Scientist: The target is a bacterial holo-[acyl-carrier-protein] synthase, with this sequence: MSKIIGVGTDIVEVGRVLKSCEKHSFLNKYYTEAERELIKRRKSCAATNFAGKEAVAKAFGTGFLNCMPEDIEILRDEKGKPYVNLSEKAEKIVKEKGITKIHISLSDTDKLAMAYAVAEGD

The starting design is an antibody Fv: VH: EVQLVQSGAEVKKPGSSVKVSCKASGGALSSYTISWVRQAPGQGLEWMGVIITTLGITNYAQKFQGRVTITADESTSTAYMELSSLRSEDTAVYYCAREDVTEPEKVYWGQGTLVTVSS VL: NFMLTQPHSVSESPGKTVTISCTRSSGRISAYYVQWYQQRPGSAPTTVIYEDSKRPSGVPDRFSGSIDSSSNSASLTISGLKTEDEADYYCQSGGTGNEYGVFGGGTKLTVL

How does it sit on the target?

Colleague: The structures and binding effects here all come from computation, not measurement. Numbering is sequential along each chain.

The antibody lies along a mostly helical stretch that runs from acidic to basic. Heavy-chain I52, T54 and L55 in CDR-H2 meet target E37, E33 and A34, respectively, and heavy-chain E99 forms a salt bridge with target K40. Light-chain Y32, Y33 and Y100 rest against target K40 through K43, and light-chain D52 pairs with that last lysine. Light-chain A31 bonds to the target backbone, while light-chain R28 and S30 reach a separate acidic patch around target D110.

Scientist: What happens with heavy-chain E103D + light-chain G94S?

Colleague: Neither original residue has a steady target contact. Predicted binding is stronger, and this mutant becomes the parent, the design that further mutations build on and are compared with. Light-chain S94 in CDR-L3 now lies against target R41, while heavy-chain D103 makes no lasting contact. The serine may fill a small gap, but the two mutations cannot be credited separately.

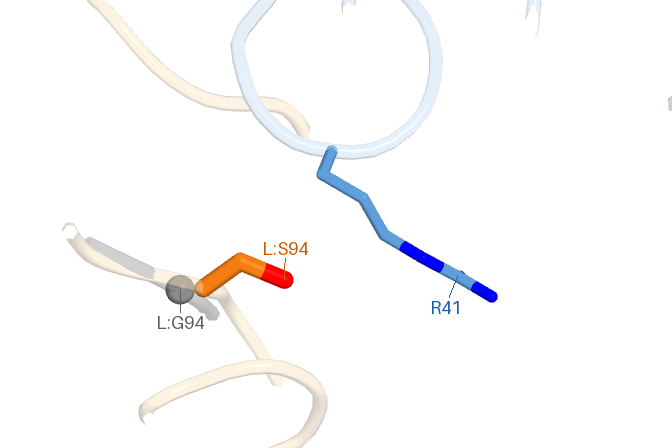
Light-chain G94S beside target R41, with the old residue gray, the new one orange and the target blue. Each close-up shows one of several predicted models, with close polar atoms joined by dashes; only those that persist from model to model count as bonds in the text.

Scientist: And light-chain R28P+A31D?

Colleague: In CDR-L1, R28 forms salt bridges with target D108 and D110 and touches T109, while A31 bonds backbone to backbone with target K43 and S44. The mutant is far less likely to bind, by the model. No reliable pose emerges. Removing a positive charge and adding a negative one near the acidic patch could be responsible, as could proline distorting the loop.

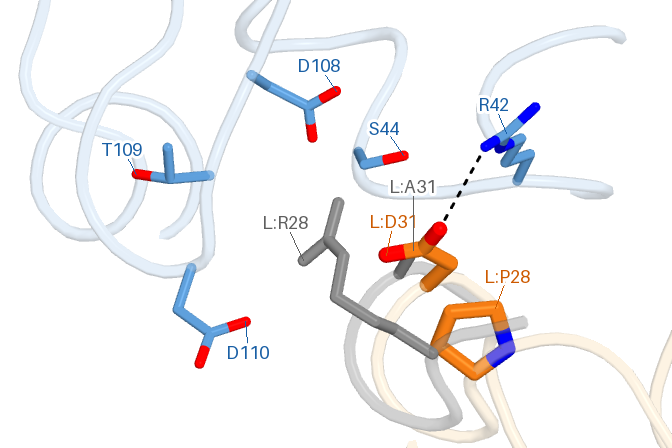
Light-chain R28P+A31D with target R42, S44, D108, T109 and D110.

Scientist: What does heavy-chain V101I do?

Colleague: This CDR-H3 valine only grazes target E37. Predicted affinity is about unchanged, so the parent keeps valine. Isoleucine brushes target E33, E37 and K40. The heavy-chain T102 backbone gains a hydrogen bond to target H24, while heavy-chain T33 loses one to target E37, perhaps an even trade.

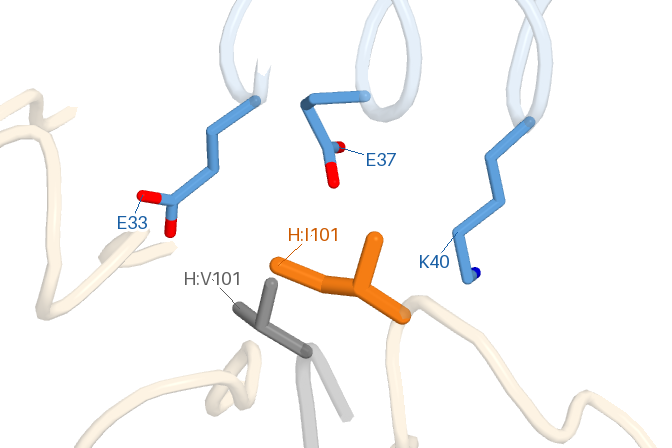
Heavy-chain V101I with target E33, E37 and K40.

Scientist: What about heavy-chain V101I + light-chain Y32L?

Colleague: The valine skims target E37, and the CDR-L1 tyrosine rests on target R42. Predicted affinity decreases sharply, and the antibody cannot be placed with confidence. Since V101I alone is predicted to be harmless, Y32L is the likely cause. A flat aromatic ring can lie against arginine's guanidinium group in a way that leucine cannot.

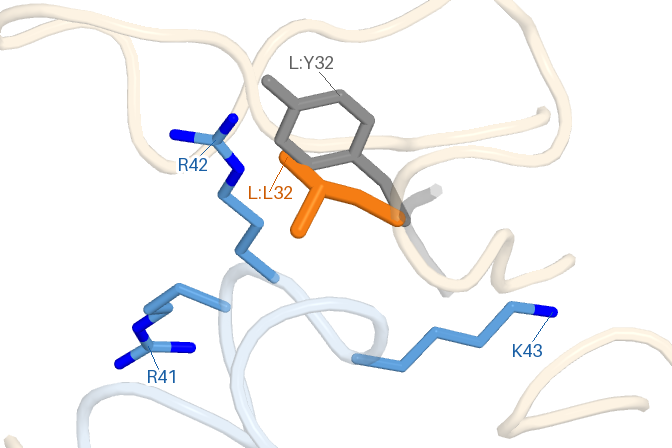
Light-chain Y32L, overlaid on the parent's pose, with target R41, R42 and K43.

Scientist: How does heavy-chain I52K fare?

Colleague: The isoleucine sits against target E37. The mutation is predicted to be harmless, without benefit, and is not kept. Lysine forms a salt bridge with that glutamate, and the light chain gains contacts with target R41 and D110. However, heavy-chain L55 leaves target A34 and E37, and heavy-chain T33 loses its bond to target E37. Those losses may cancel the gains.

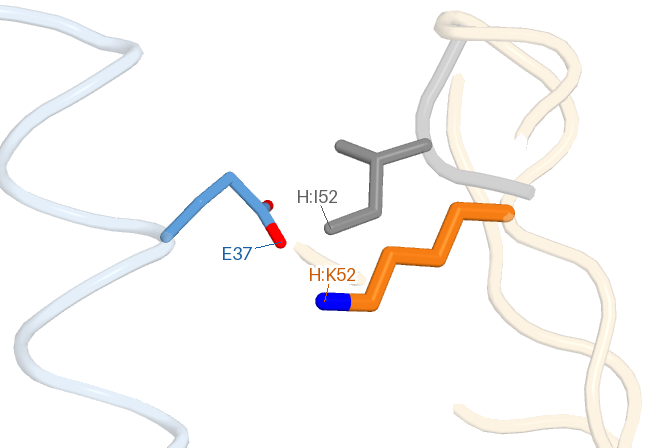
Heavy-chain I52K beside target E37.

Scientist: Consider light-chain Y33F+Y100H.

Colleague: Y33 in CDR-L1 lies against target K40 and K43, and Y100 in CDR-L3 against target R41. Predicted binding is much weaker, with no trustworthy pose to inspect. Phenylalanine lacks the hydroxyl, and histidine has a smaller, more polar ring. Either could matter, so keeping rings at both positions is apparently not enough.

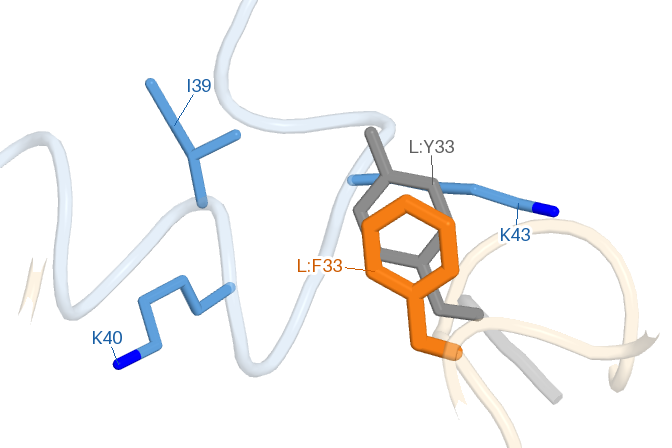
Light-chain Y33F with target I39, K40 and K43.

Scientist: What comes of heavy-chain E99Y + light-chain S94Y?

Colleague: In the parent, the CDR-H3 glutamate forms salt bridges with target K40 and R41, and the serine touches R41. The mutant is about as likely to bind, by the model, and the parent stays. Heavy-chain Y99 rests on target K40 and light-chain Y94 on target R41, whose backbone gains a bond to that of light-chain Y33. Aromatic packing and this bond may make up for the lost charge pairs.

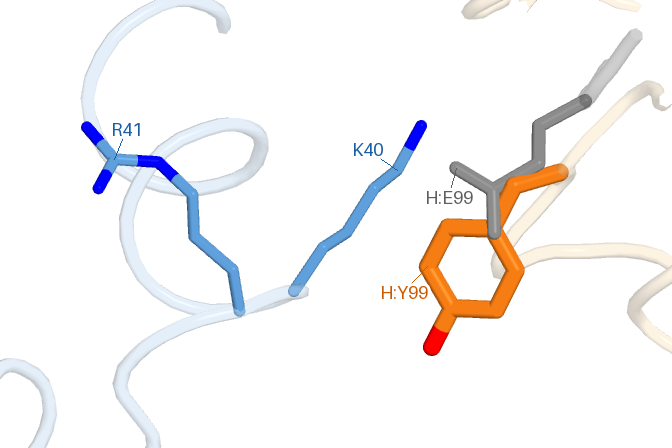
Heavy-chain E99Y with target K40 and R41.

Scientist: And light-chain Y32R+Y33I?

Colleague: Together these tyrosines cover target K40, R42 and K43. The pair of mutations is predicted to be very harmful, and the model settles on no dependable arrangement. Arginine would put positive charge beside a basic stretch, and isoleucine offers no flat ring, though their shares of the loss are unknown.

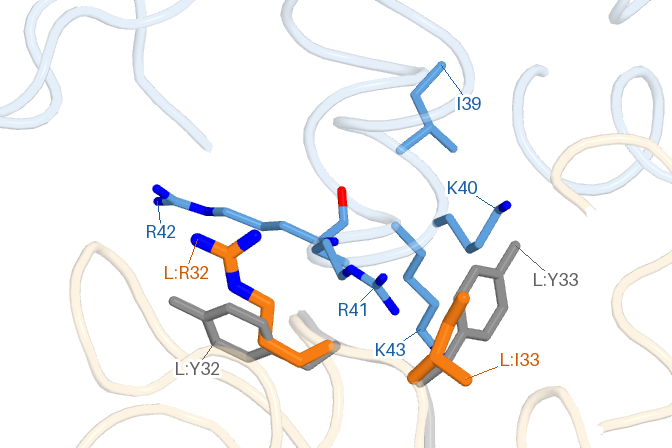
Light-chain Y32R+Y33I, overlaid on the parent's pose, with target I39, K40, R41, R42 and K43.

Scientist: What about heavy-chain T54S?

Colleague: In the parent, this CDR-H2 threonine makes only glancing contact with target E33. Predicted affinity increases, making this mutant the parent. Serine hydrogen-bonds to that glutamate, possibly because its hydroxyl orients more freely without the neighboring methyl group.

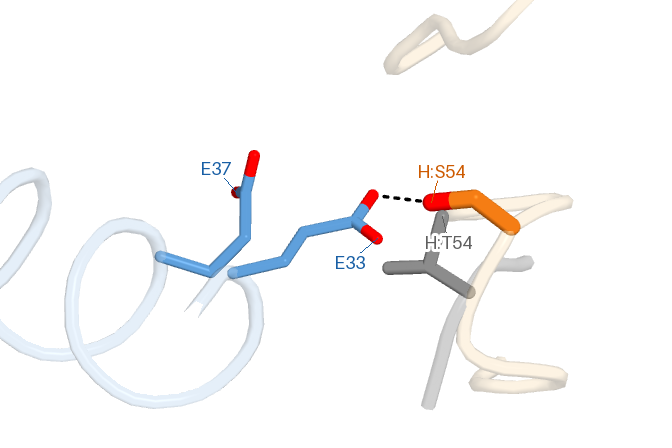
Heavy-chain T54S with target E33 and E37.

Scientist: How does light-chain Y32H+Y100M compare?

Colleague: Y32 leans on target R42, while Y100 both contacts and hydrogen-bonds to target R41. By the model, this mutant is much less likely to bind. Its placement is too uncertain to read contacts from. The target arginines plausibly prefer broad tyrosine rings, and methionine also lacks the hydroxyl.

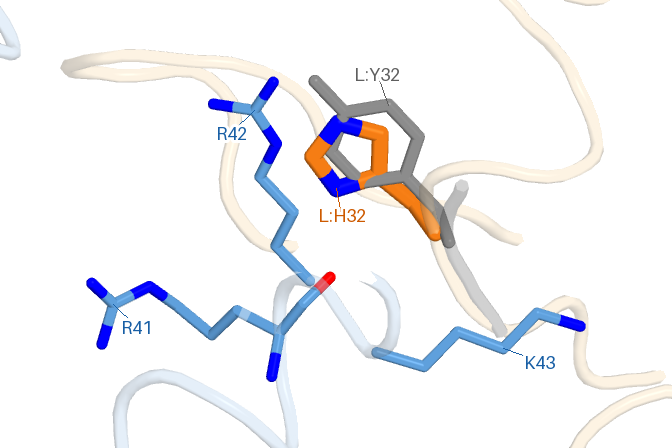
Light-chain Y32H, overlaid on the parent's pose, with target R41, R42 and K43.

Scientist: What is the effect of heavy-chain S31K+T58L?

Colleague: S31 in CDR-H1 hydrogen-bonds to target E33, and T58 in CDR-H2 has no stable target contact. The combination is predicted to be helpful and is carried forward as the parent. Neither new side chain touches the target consistently. Elsewhere, the backbones of heavy-chain D100 and V101 bond to target K40, and the valine settles against target E37. Heavy-chain S54 loses its bond to target E33, and heavy-chain E99 its packing on target K40. CDR-H3 may be better seated, but the contacts do not explain how either mutation causes that.

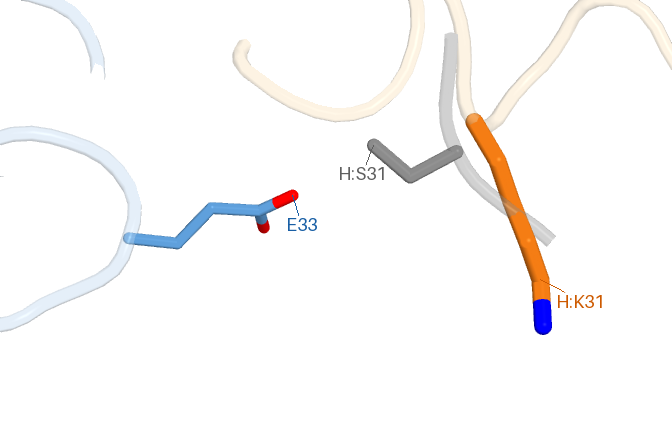
Heavy-chain S31K with target E33.

Scientist: And light-chain A31N?

Colleague: The alanine's backbone hydrogen-bonds to target K43 and S44. Predicted binding is weaker, so alanine stays. Asparagine keeps the backbone pairing and presses against target S44. Heavy-chain S54 regains its bond to target E33, but heavy-chain D100 and V101 lose theirs to target K40, and the valine lifts off target E37. The extra bulk may shift the whole antibody.

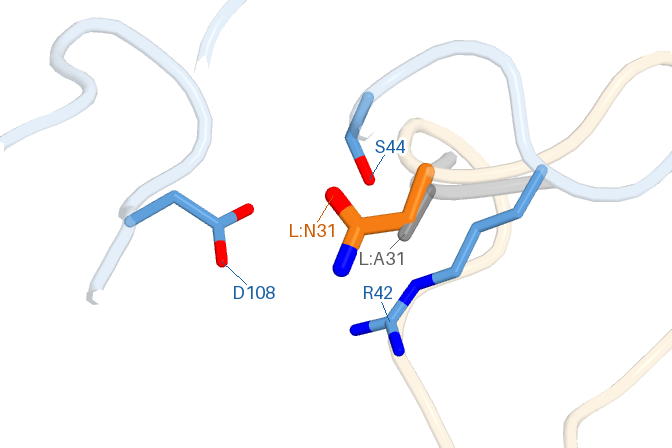
Light-chain A31N with target R42, S44 and D108.

Scientist: What does light-chain R28S do?

Colleague: The arginine pairs with target D108 and D110 and lies against T109. Predicted affinity decreases greatly. Serine manages a hydrogen bond to target D110, but the salt bridges are gone, as are the bonds from light-chain S69 to target D110 and light-chain Y100 to target R41. This single mutation suggests that the acidic patch needs a long, positive side chain.

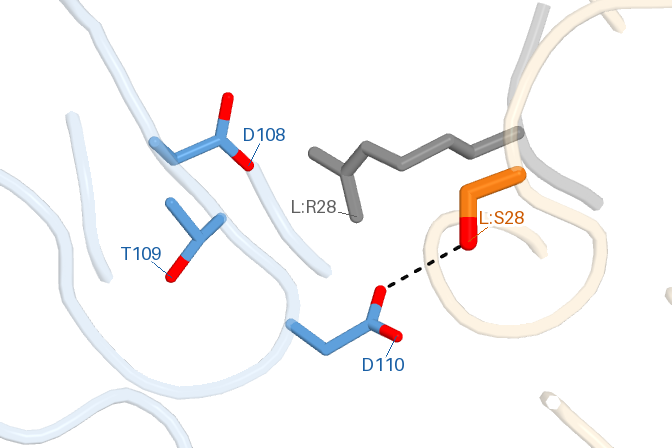
Light-chain R28S with target D108, T109 and D110.

Scientist: Consider heavy-chain V101K + light-chain Y33Q.

Colleague: The valine rests on target E37 and bonds through its backbone to target K40, while the tyrosine covers target K40 and K43. The mutant is less likely to bind, by the model. The new lysine forms a salt bridge with target E33, which also bonds to heavy-chain S54. Glutamine bonds to the target K40 backbone and still touches K43. However, heavy-chain T102 and P104 come away from target R36 and K40. The added polar contacts seem not to repay the lost packing.

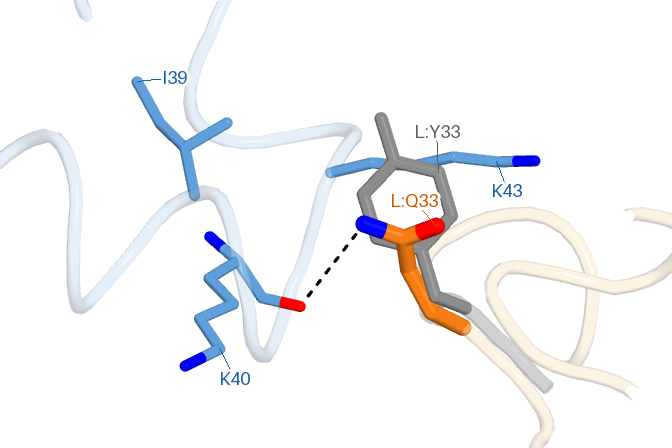
Light-chain Y33Q with target I39, K40 and K43.

Scientist: What about heavy-chain V101L + light-chain T96D?

Colleague: The valine has those same contacts with target E37 and K40, and the CDR-L3 threonine just skims target R42. This pair is predicted to be harmful. Aspartate gains a salt bridge with target R42, and contacts form elsewhere with target E33, K40 and R41. Yet leucine only brushes the target, and heavy-chain T102 and P104 again lose their packing. A loosened CDR-H3 may outweigh the gains, though neither mutation is isolated.

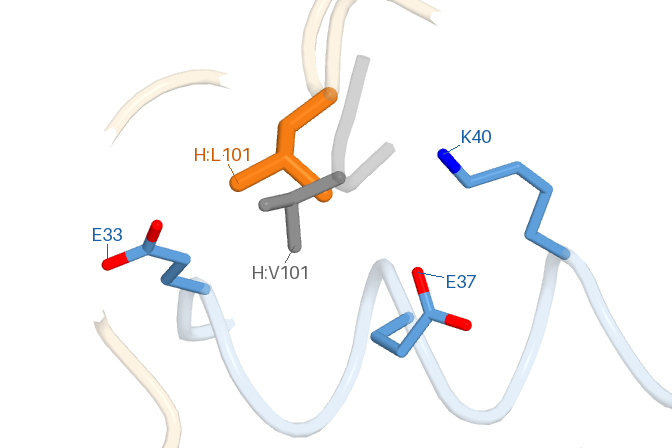
Heavy-chain V101L with target E33, E37 and K40.

Scientist: And heavy-chain T33I + light-chain S94R?

Colleague: The CDR-H1 threonine grazes target K40, and the serine lies against target R41. Predicted binding is far weaker. Isoleucine packs against target K40, and arginine keeps contact with target R41 but brings its positive charge close to K40. Despite some gains elsewhere, heavy-chain V101 and P104 lose their hold on target K40, and light-chain Y100 loses its bond to target R41. Repulsion seems likelier than bulk alone, since a mutant with light-chain Y94 is tolerated, but the isoleucine may contribute.

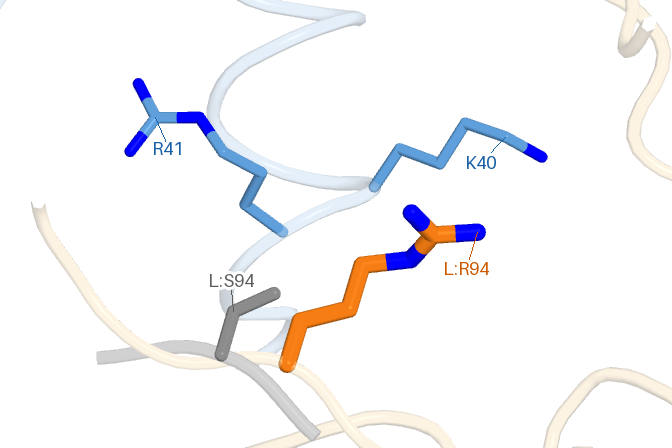
Light-chain S94R with target K40 and R41.

Scientist: Which design ranks highest overall?

Colleague: The one carrying heavy-chain S31K+T54S+T58L+E103D and light-chain G94S. Its predicted binding is much stronger than the starting design's, and its interface is modelled with confidence. Its sequence is: VH: EVQLVQSGAEVKKPGSSVKVSCKASGGALSKYTISWVRQAPGQGLEWMGVIITSLGILNYAQKFQGRVTITADESTSTAYMELSSLRSEDTAVYYCAREDVTDPEKVYWGQGTLVTVSS VL: NFMLTQPHSVSESPGKTVTISCTRSSGRISAYYVQWYQQRPGSAPTTVIYEDSKRPSGVPDRFSGSIDSSSNSASLTISGLKTEDEADYYCQSSGTGNEYGVFGGGTKLTVL

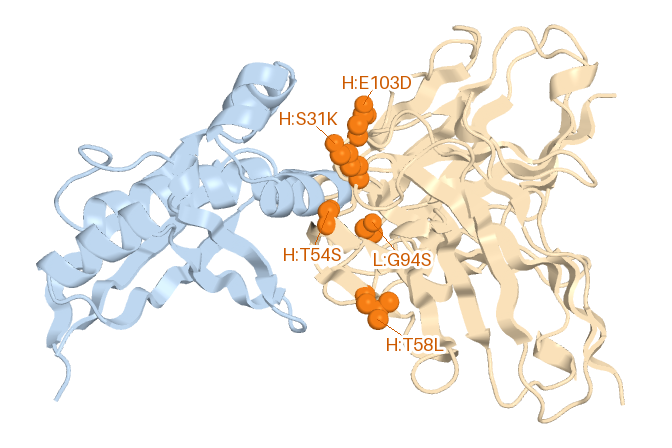
The whole final complex, with the target pale blue, the binder pale orange and the side chains that differ from the start as orange spheres.

Scientist: What does this target want from a binder?

Colleague: The predictions favor arginine at light-chain 28, facing target D108 and D110, and tyrosines at light-chain 32, 33 and 100, covering target K40 through K43. Among the tyrosines, the evidence is clearest for Y32. They also favor a small residue at light-chain 31, where the backbones pair, and serine at heavy-chain 54 and light-chain 94, the latter supported only as part of a pair. Valine at heavy-chain 101 suits a CDR-H3 lying close against target R36, E37 and K40, with isoleucine tolerated in an earlier parent.

The predictions argue against replacing that arginine or those tyrosines, enlarging light-chain 31, or placing positive charge at light-chain 94. Adding a salt bridge is not enough on this charged surface: the mutants whose new side chain makes one also lose packing, and none has higher predicted affinity.